Side-chain swaps in a minibinder against a DUF4287 protein

The target was a DUF4287 domain-containing protein from Chloroflexota.

Target sequence: MKSNLGSQKARRVSDEAVKAKTGKVWQEWFAILDAAGAREMSHTEIARHLQQREGAPHWWWCQMVANTYEQDRGLREKHQMPQGFQISVSKTIAAPVAALYRSWNDASLRMRWLPDAPLAIRKATQDKSLRMTWSDGSSAVEVLFNAKGDAKYQVVVQHSKLADADQAEAMKSYWSKAL

Starting binder: SRYDVMRDALDKLLDRFPDEEDLLKAGDIRMEGFDKVLEEYKKSGKEPTDEELEEKFSDVQEETYEIVEELKKQ

Computed backbone of the complex, before any changes:
Amino acid sequence: MKSNLGSQKARRVSDEAVKAKTGKVWQEWFAILDAAGAREMSHTEIARHLQQREGAPHWWWCQMVANTYEQDRGLREKHQMPQGFQISVSKTIAAPVAALYRSWNDASLRMRWLPDAPLAIRKATQDKSLRMTWSDGSSAVEVLFNAKGDAKYQVVVQHSKLADADQAEAMKSYWSKAL
Amino acid sequence: SRYDVMRDALDKLLDRFPDEEDLLKAGDIRMEGFDKVLEEYKKSGKEPTDEELEEKFSDVQEETYEIVEELKKQ
């Protein structure tokens, strides 16, 4: 059972993996960033610093290094993202994906089981995903349908751009109950 | 900024795949997909807005989720 609360063993990516992909283990990257004063930098400044190094890793790995450093040094709140707060809730349901998708995509059907979620669809991909906006303002909801075996699909709801940690916890509870 | 869009995309991947092996598979697939998106913009000569980039990166992530989940069924 691993956690991202500043423990080397809680890290999502092992020293072996990060060394294979970037040429350095986590301690080496953290020492470089500490020496550069990264504790006082924004995410953008950290990522840019890494990308500007001679022999920089791929930009995706620069993001991974920045993210892991920020988490290890306690520079982020729980659920905090660059554009607000985010939560995810999922449930695996034994139903045809077309029926699951329709229950989300059809406003009349959605209203029957989700009457207090004022959602507007921005983009819908048949049987795969919906990207929606919570109509109270600025938050976004993404729904994905992932096959999990014979006649089972995982419905994943990601609710992002939430204003604060309290709203994030409230929406996590809301979606856990609604699904 | 573009870095924040990239961070947001990474954070969604980390949230979706808690297992290291799955995360690394997803990362490899996502790197290819993200690079294709960036190259298309470079070829067109147009700078995307953050919103446009978010949408394209979301498309790549949806493909990545599908591919990783399909591999796990085996």
């Amino acid at each position: 059972m691993k956690s991202n609360l500043g423990s080397q063993k809680a890290r999502r990516v092992s020293d072996e993996a990060v060394k294979a992909k970037t040429g350095k283990v986590w301690q080496e990257w953290f020492a470089i960033l500490d020496a550069a004063g990264a504790r006082e930098m924004s995410h953008t400044e950290i990522a840019r610093h890494l990308q500007q190094r001679e022999g920089a890793p791929h930009w995706w790995w620069c993001q991974m290094v920045a993210n892991t450093y920020e988490q290890d040094r306690g520079l982020r709140e729980k659920h905090q993202m660059p554009q607000g707060f985010q939560i995810s809730v999922s449930k695996t349901i034994a139903a045809p994906v077309a029926a699951l998708y329709r229950s989300w995509n059809d406003a009349s059907l959605r209203m029957r089981w989700l009457p207090d979620a004022p959602l507007a669809i921005r983009k819908a991909t048949q049987d795969k995903s919906l990207r929606m906006t919570w109509s109270d303002g600025s938050s976004a909801v993404e729904v994905l349908f992932n096959a999990k075996g014979d006649a089972k699909y995982q419905v994943v709801v990601q609710h992002s751009k939430l204003a604060d940690a309290d709203q994030a916890e409230a929406m996590k509870s809301y979606w856990s109950k609604a699904l | 900024s573009r870095y924040d869009v990239m961070r947001d995309a990474l954070d969604k991947l980390l949230d979706r795949f808690p297992d290291e092996e799955d995360l690394l598979k997803a990362g490899d697939i996502r790197m290819e997909g993200f690079d294709k998106v960036l190259e298309e913009y470079k070829k067109s000569g147009k700078e995307p807005t953050d919103e446009e980039l978010e949408e394209k990166f979301s498309d790549v992530q949806e493909e990545t989720y599908e591919i990783v989940e399909e591999l796990k069924k085996q």

Every structure and effect described here was predicted, and no binding measurements were involved.

The first mutant changed the binder's glutamate 20 to aspartate, in helix 2. Its predicted grip on the target was looser than before. Glu20 had hydrogen-bonded to the target's Ser14, backbone included. The shorter aspartate instead formed a salt bridge with target Arg12, and binder Asp15 lost its bond to target Ser88. Keeping the charge was apparently no substitute for reaching Ser14, and the starting design remained the parent sequence.

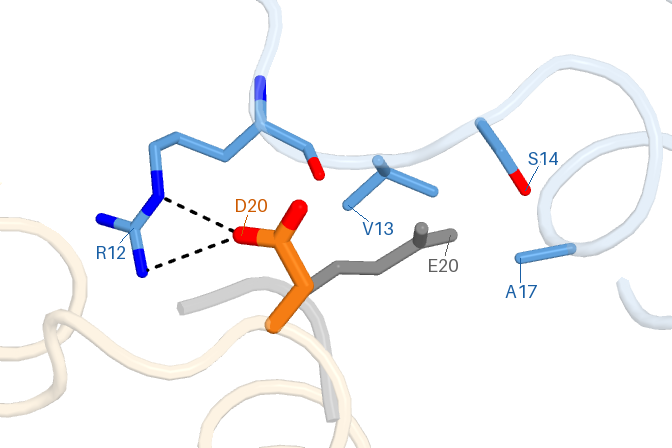
Glutamate 20 to aspartate, with the old side chain in gray, the new one in orange, and target Arg12, Val13, Ser14 and Ala17 in blue. Only one of the repeated predictions is pictured each time, with dashes for its possible hydrogen bonds; a bond that most other predictions lack is treated as absent in the text.

Swapping serine 58 to isoleucine, in helix 3, gave a mutant predicted to bind about as well as the parent sequence. The serine had only grazed the target's Arg131 and Glu142, whereas isoleucine packed against both. A few contacts elsewhere lapsed, and a hydrocarbon side chain probably had little to gain between charged neighbors. The swap was dropped.

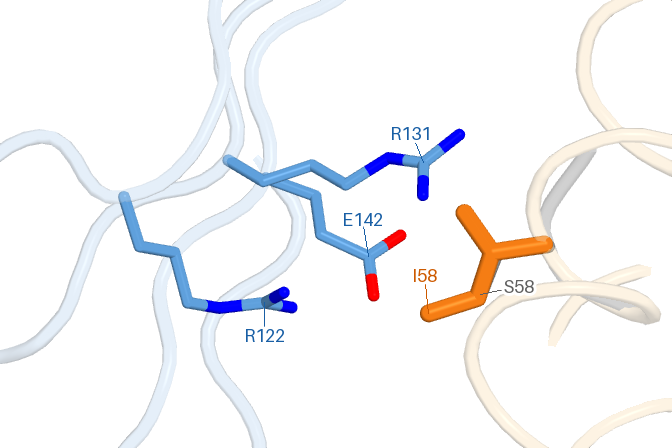
Serine 58 to isoleucine, beside target Arg122, Arg131 and Glu142.

With aspartate 59 to glutamate, also in helix 3, the binder's computed hold was essentially unchanged. Aspartate had formed salt bridges with the target's Lys123 and Arg131, and glutamate kept only the one to Lys123. This basic patch seemed indifferent to the exact length of the acid, and Asp59 stayed.

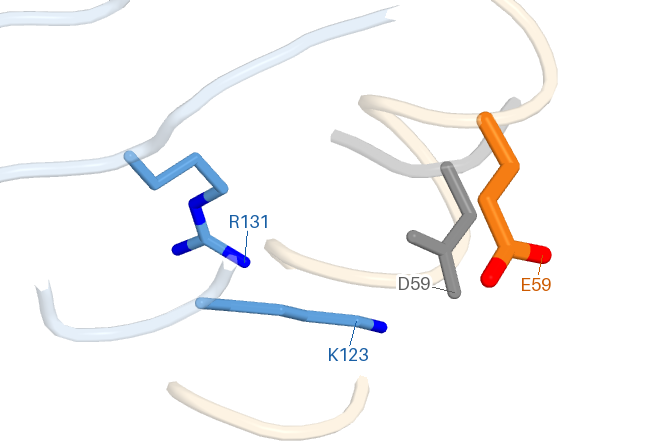
Aspartate 59 to glutamate, with target Lys123 and Arg131.

The next mutant took aspartate 15 to serine, in helix 1, and its modelled grip was tighter. Asp15 had rested against the target's Ser88 and hydrogen-bonded to it, while serine bonded to target Gln158. Binder Tyr65 also gained packing on target Asn146, though binder Arg30 came off target Trp60. A small neutral hydroxyl may have been cheaper to bury against these strands than a carboxylate. This became the parent sequence.

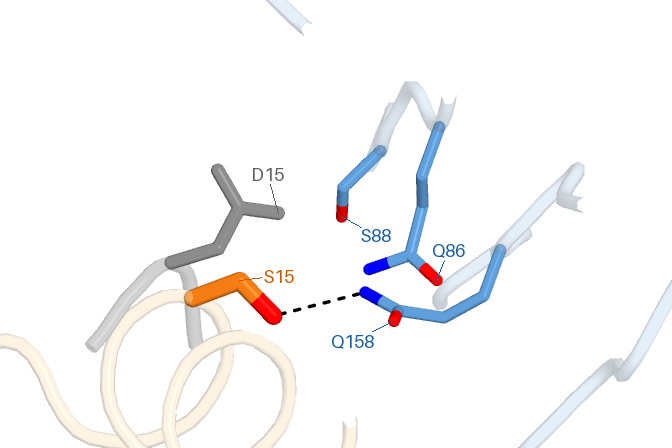
Aspartate 15 to serine, near target Gln86, Ser88 and Gln158.

A mutant with glutamate 54 to glutamine, in helix 3, was expected to bind about equally well. The glutamate had made a hydrogen bond to the target's Gln83 and a salt bridge to its Lys161, whereas the amide merely brushed Gln83. Those interactions evidently contributed little, as is common where water competes for polar groups. The parent sequence stood.

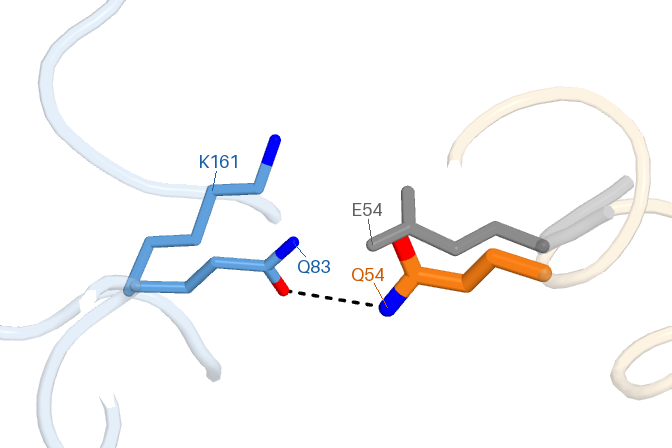
Glutamate 54 to glutamine, with target Gln83 and Lys161.

With aspartate 59 to lysine, the predicted hold loosened. The salt bridges to the target's Lys123 and Arg131 disappeared, and lysine found no lasting partner. The binder also sat differently: its Asp19 and Asp22 paired with target Lys148, while its Arg7 and Lys12 lost salt bridges to target Glu70 and Glu142. Repulsion from the basic patch was a plausible cause, and the swap was discarded.

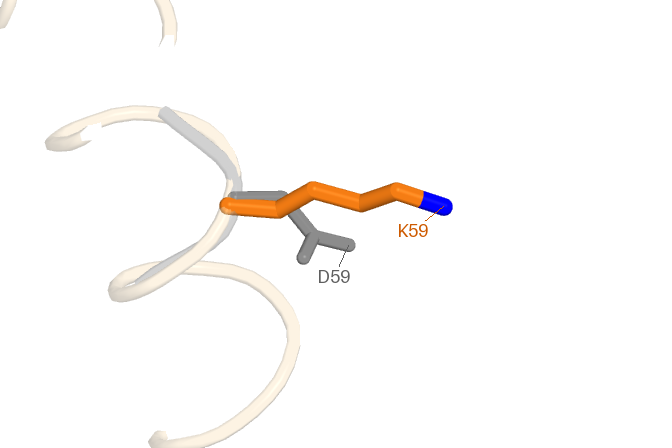
Aspartate 59 to lysine, with the old binder laid onto the new pose and no target residue near enough to draw.

Serine 58 to tyrosine came together with glutamate 66 to tryptophan, both in helix 3. The computed grip was no tighter or looser. In the current parent sequence, Ser58 had hydrogen-bonded to the target's Arg131 and Glu142, and tyrosine simply packed on them. Trp66 lay against target Lys128, where glutamate had made a salt bridge. Trading polar bonds for aromatic packing appeared to break even, and neither swap was kept.

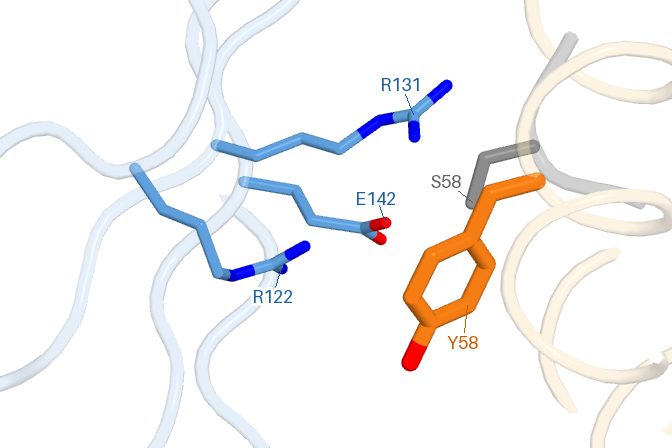
Serine 58 to tyrosine, among target Arg122, Arg131 and Glu142.

The leucine 14 to glycine mutant, in helix 1, was predicted to bind worse. Leucine had packed on the target's Arg12 and Met64, with a backbone hydrogen bond to Arg12. Glycine made no stable contact, and binder Phe17 and Leu23 also let go of Arg12. The swap probably left a cavity and made the helix more flexible, so Leu14 was retained.

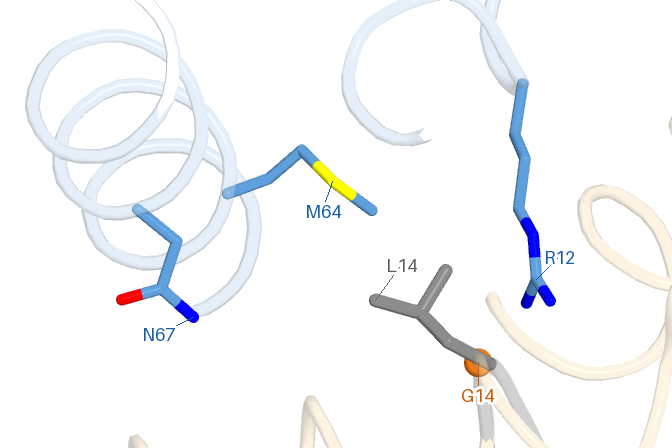
Leucine 14 to glycine, with target Arg12, Met64 and Asn67.

With arginine 30 to glutamine and phenylalanine 34 to tyrosine, both in helix 2, the modelled hold tightened. Arg30 had scarcely reached the target's Trp60, but glutamine hydrogen-bonded to it. Phe34 had packed on target Trp59 and Trp60, and tyrosine kept only Trp59. The new hydrogen bond was an attractive explanation, although the effects of the swaps could not be separated. Both entered the parent sequence.

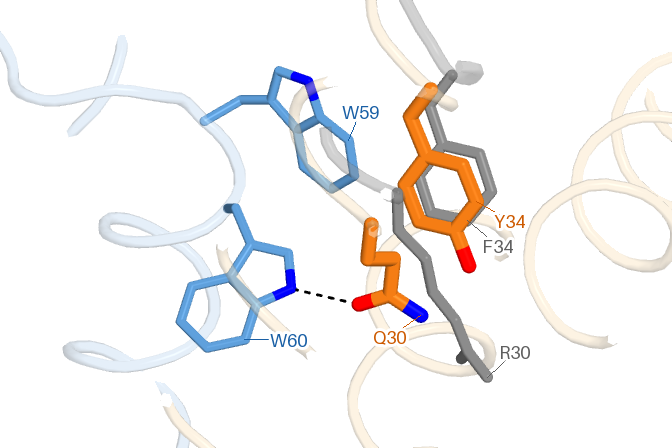
Arginine 30 to glutamine and phenylalanine 34 to tyrosine, against target Trp59 and Trp60.

Another helix 2 mutant combined glutamate 20 to methionine with leucine 23 to glutamate. Its predicted grip was far looser. Methionine packed on the target's Val13 and Ser14 but lacked the hydrogen bonds that Glu20 had made to Ser14. Glu23 gave up leucine's packing on target Arg12 and only skimmed target Arg11. Binder Leu14, Phe17 and Pro18 all lost backbone hydrogen bonds to Arg12, suggesting that the pair had unseated this target loop. Neither was carried forward.

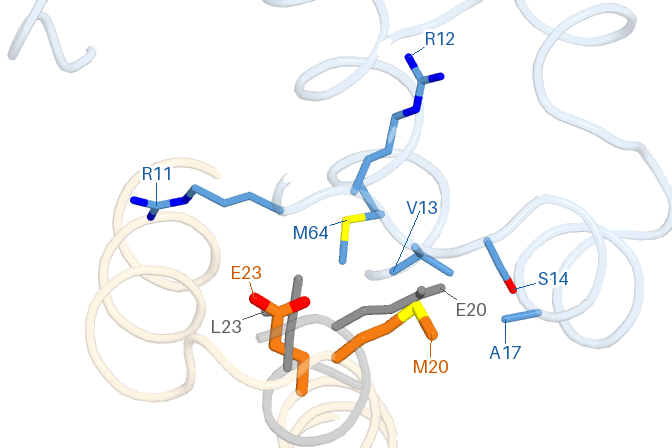
Glutamate 20 to methionine and leucine 23 to glutamate, near target Arg11, Arg12, Val13, Ser14, Ala17 and Met64.

Changing tyrosine 3 to phenylalanine, early in helix 1, gave a mutant computed to bind about as well as before. Either ring packed on the target's Thr44, Ala47, Arg48 and Gln51, and only a hydrogen bond to target Gln63 was lost. The hydroxyl therefore looked dispensable, though the parent sequence kept it.

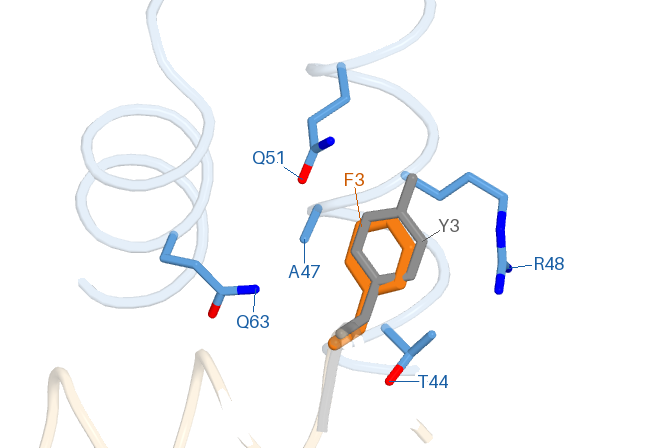
Tyrosine 3 to phenylalanine, with target Thr44, Ala47, Arg48, Gln51 and Gln63.

With leucine 23 to proline, the predicted hold loosened. Leucine had leaned on the target's Arg12, whereas proline made no persistent contact. The lost packing may have been enough to account for this, and proline, which lacks a backbone NH, could also have strained helix 2. The swap was set aside.

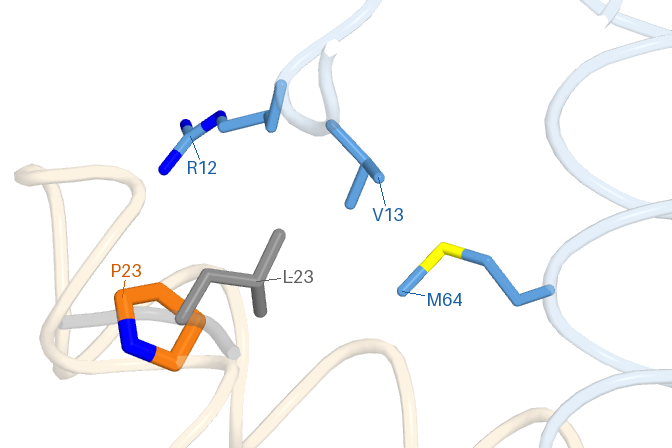
Leucine 23 to proline, near target Arg12, Val13 and Met64.

The next swap was tyrosine 34 to methionine, and the modelled grip was tighter than before. Both side chains packed on the target's Trp59, so the contacts did not explain the gain. Flexible methionine may simply have fitted the indole more closely than a rigid ring could. This mutant became the parent sequence.

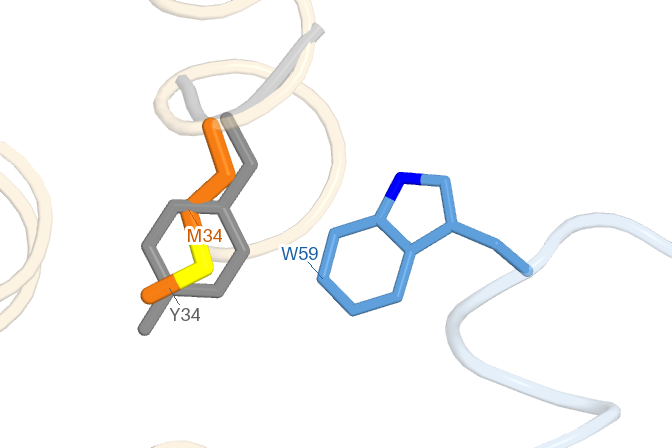
Tyrosine 34 to methionine, against target Trp59.

A helix 3 mutant carrying aspartate 59 to threonine and tyrosine 65 to phenylalanine was predicted to bind about as well. Threonine lost the salt bridges to the target's Lys123 and Arg131. Phe65 still packed on target Leu144, without the tyrosine's hydrogen bond to target Gln158. Alongside the earlier lysine, this suggested that position 59 could do without a negative charge but suffered from a positive one. The parent sequence did not change.

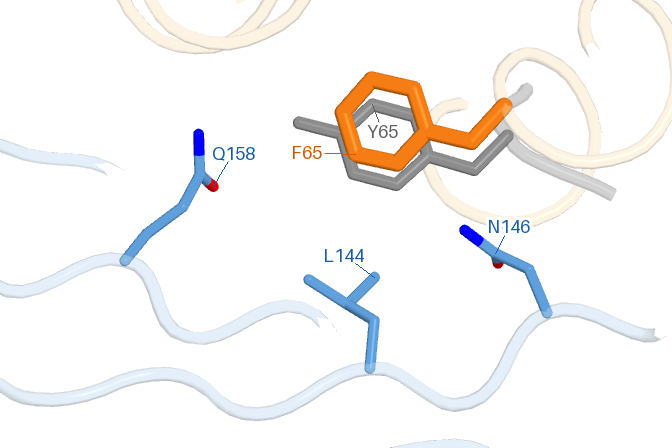
Tyrosine 65 to phenylalanine, with target Leu144, Asn146 and Gln158.

With leucine 10 to tryptophan, in helix 1, the computed hold loosened. Leucine had nestled among the target's Trp60, Gln63 and Met64. Tryptophan kept Trp60 and Met64, but both it and binder Met6 lost Gln63, and binder Arg7 parted from target His79 and Met81. The indole was probably too bulky to let the helix settle, and Leu10 stayed.

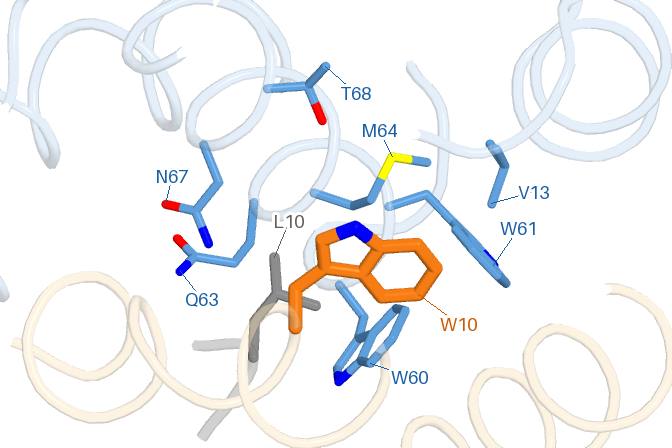
Leucine 10 to tryptophan, among target Val13, Trp60, Trp61, Gln63, Met64, Asn67 and Thr68.

Leucine 23 to glutamate was then paired with glutamate 55 to lysine, in helix 3. The predicted grip was much looser. Glu23 again lost the packing on the target's Arg12, making only glancing contact with target Val13 and Met64. Lys55 forfeited the salt bridges to target Arg122 and Arg131 and presumably faced repulsion from them. Glu23 had now figured in two large losses, but never alone, so its share was uncertain. Both swaps were dropped.

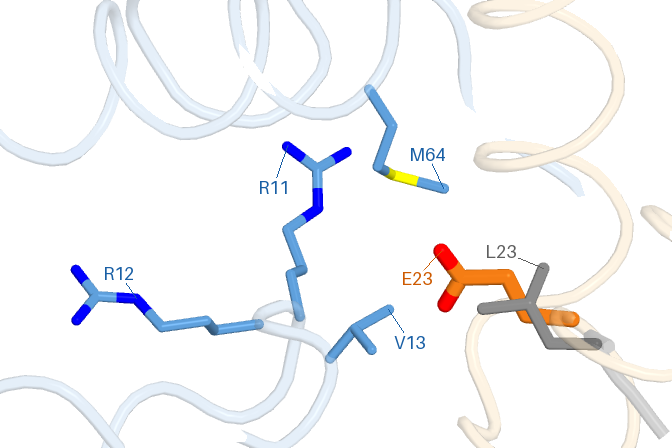
Leucine 23 to glutamate, beside target Arg11, Arg12, Val13 and Met64.

The serine 1 to glycine mutant was expected to bind about as well as the parent sequence. At the binder's N-terminus, serine had been only in marginal contact with the target's Thr44, and glycine had no regular partner. There was apparently little to lose here, and the swap was not adopted.

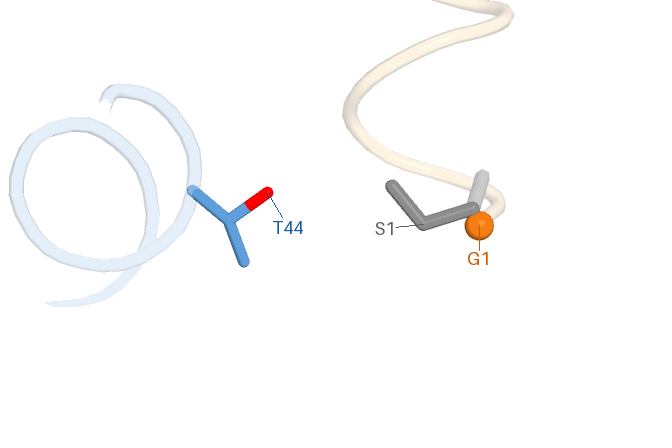
Serine 1 to glycine, near target Thr44.

With aspartate 4 to asparagine in helix 1 and glutamate 69 to alanine in helix 3, the modelled hold was about the same. Asparagine preserved the hydrogen bond to the target's Thr44 and added packing on target Met81. Alanine still touched target Asn146 but lost the salt bridge to target Lys148. Neither charge seemed essential, and the parent sequence was retained.

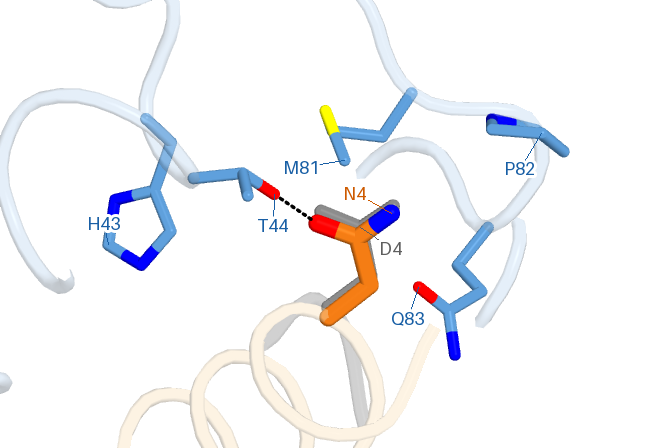
Aspartate 4 to asparagine, with target His43, Thr44, Met81, Pro82 and Gln83.

The best design was thus the one carrying aspartate 15 to serine, arginine 30 to glutamine and, by way of tyrosine, phenylalanine 34 to methionine. It was predicted to bind far better than the start, with a confidently modelled interface in which its Ser15 now bonded to the backbone of target Ser88.

Final binder: SRYDVMRDALDKLLSRFPDEEDLLKAGDIQMEGMDKVLEEYKKSGKEPTDEELEEKFSDVQEETYEIVEELKKQ

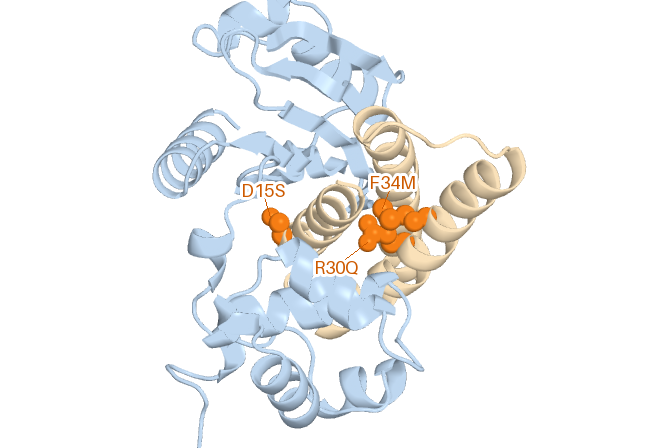
The final complex, with the target in pale blue, the binder in pale orange and the side chains that differ from the start as orange spheres.

The predictions favored a well-fitted hydrophobic surface against the target's Trp59, Trp60 and Met64, with leucine at binder positions 10 and 14 and methionine, rather than tyrosine, at 34. They also favored keeping the target's loop from Arg12 to Ser14 secured by binder Leu14, Leu23 and the full reach of Glu20. Neutral polar residues suited binder position 15, where serine faced the target's strands, and possibly 30, where glutamine bonded to target Trp60. Either aromatic ring served at binder positions 3 and 65, and the swaps tried at 1, 4, 54, 58, 66 and 69 made little difference.

On the same predictions, the things to avoid in the binder were extra bulk at 10, loss of the side chain at 14, a shorter acid at 20, proline or probably glutamate at 23, and positive charge at 59, and perhaps 55, opposite the target's basic patch of Arg122, Lys123 and Arg131.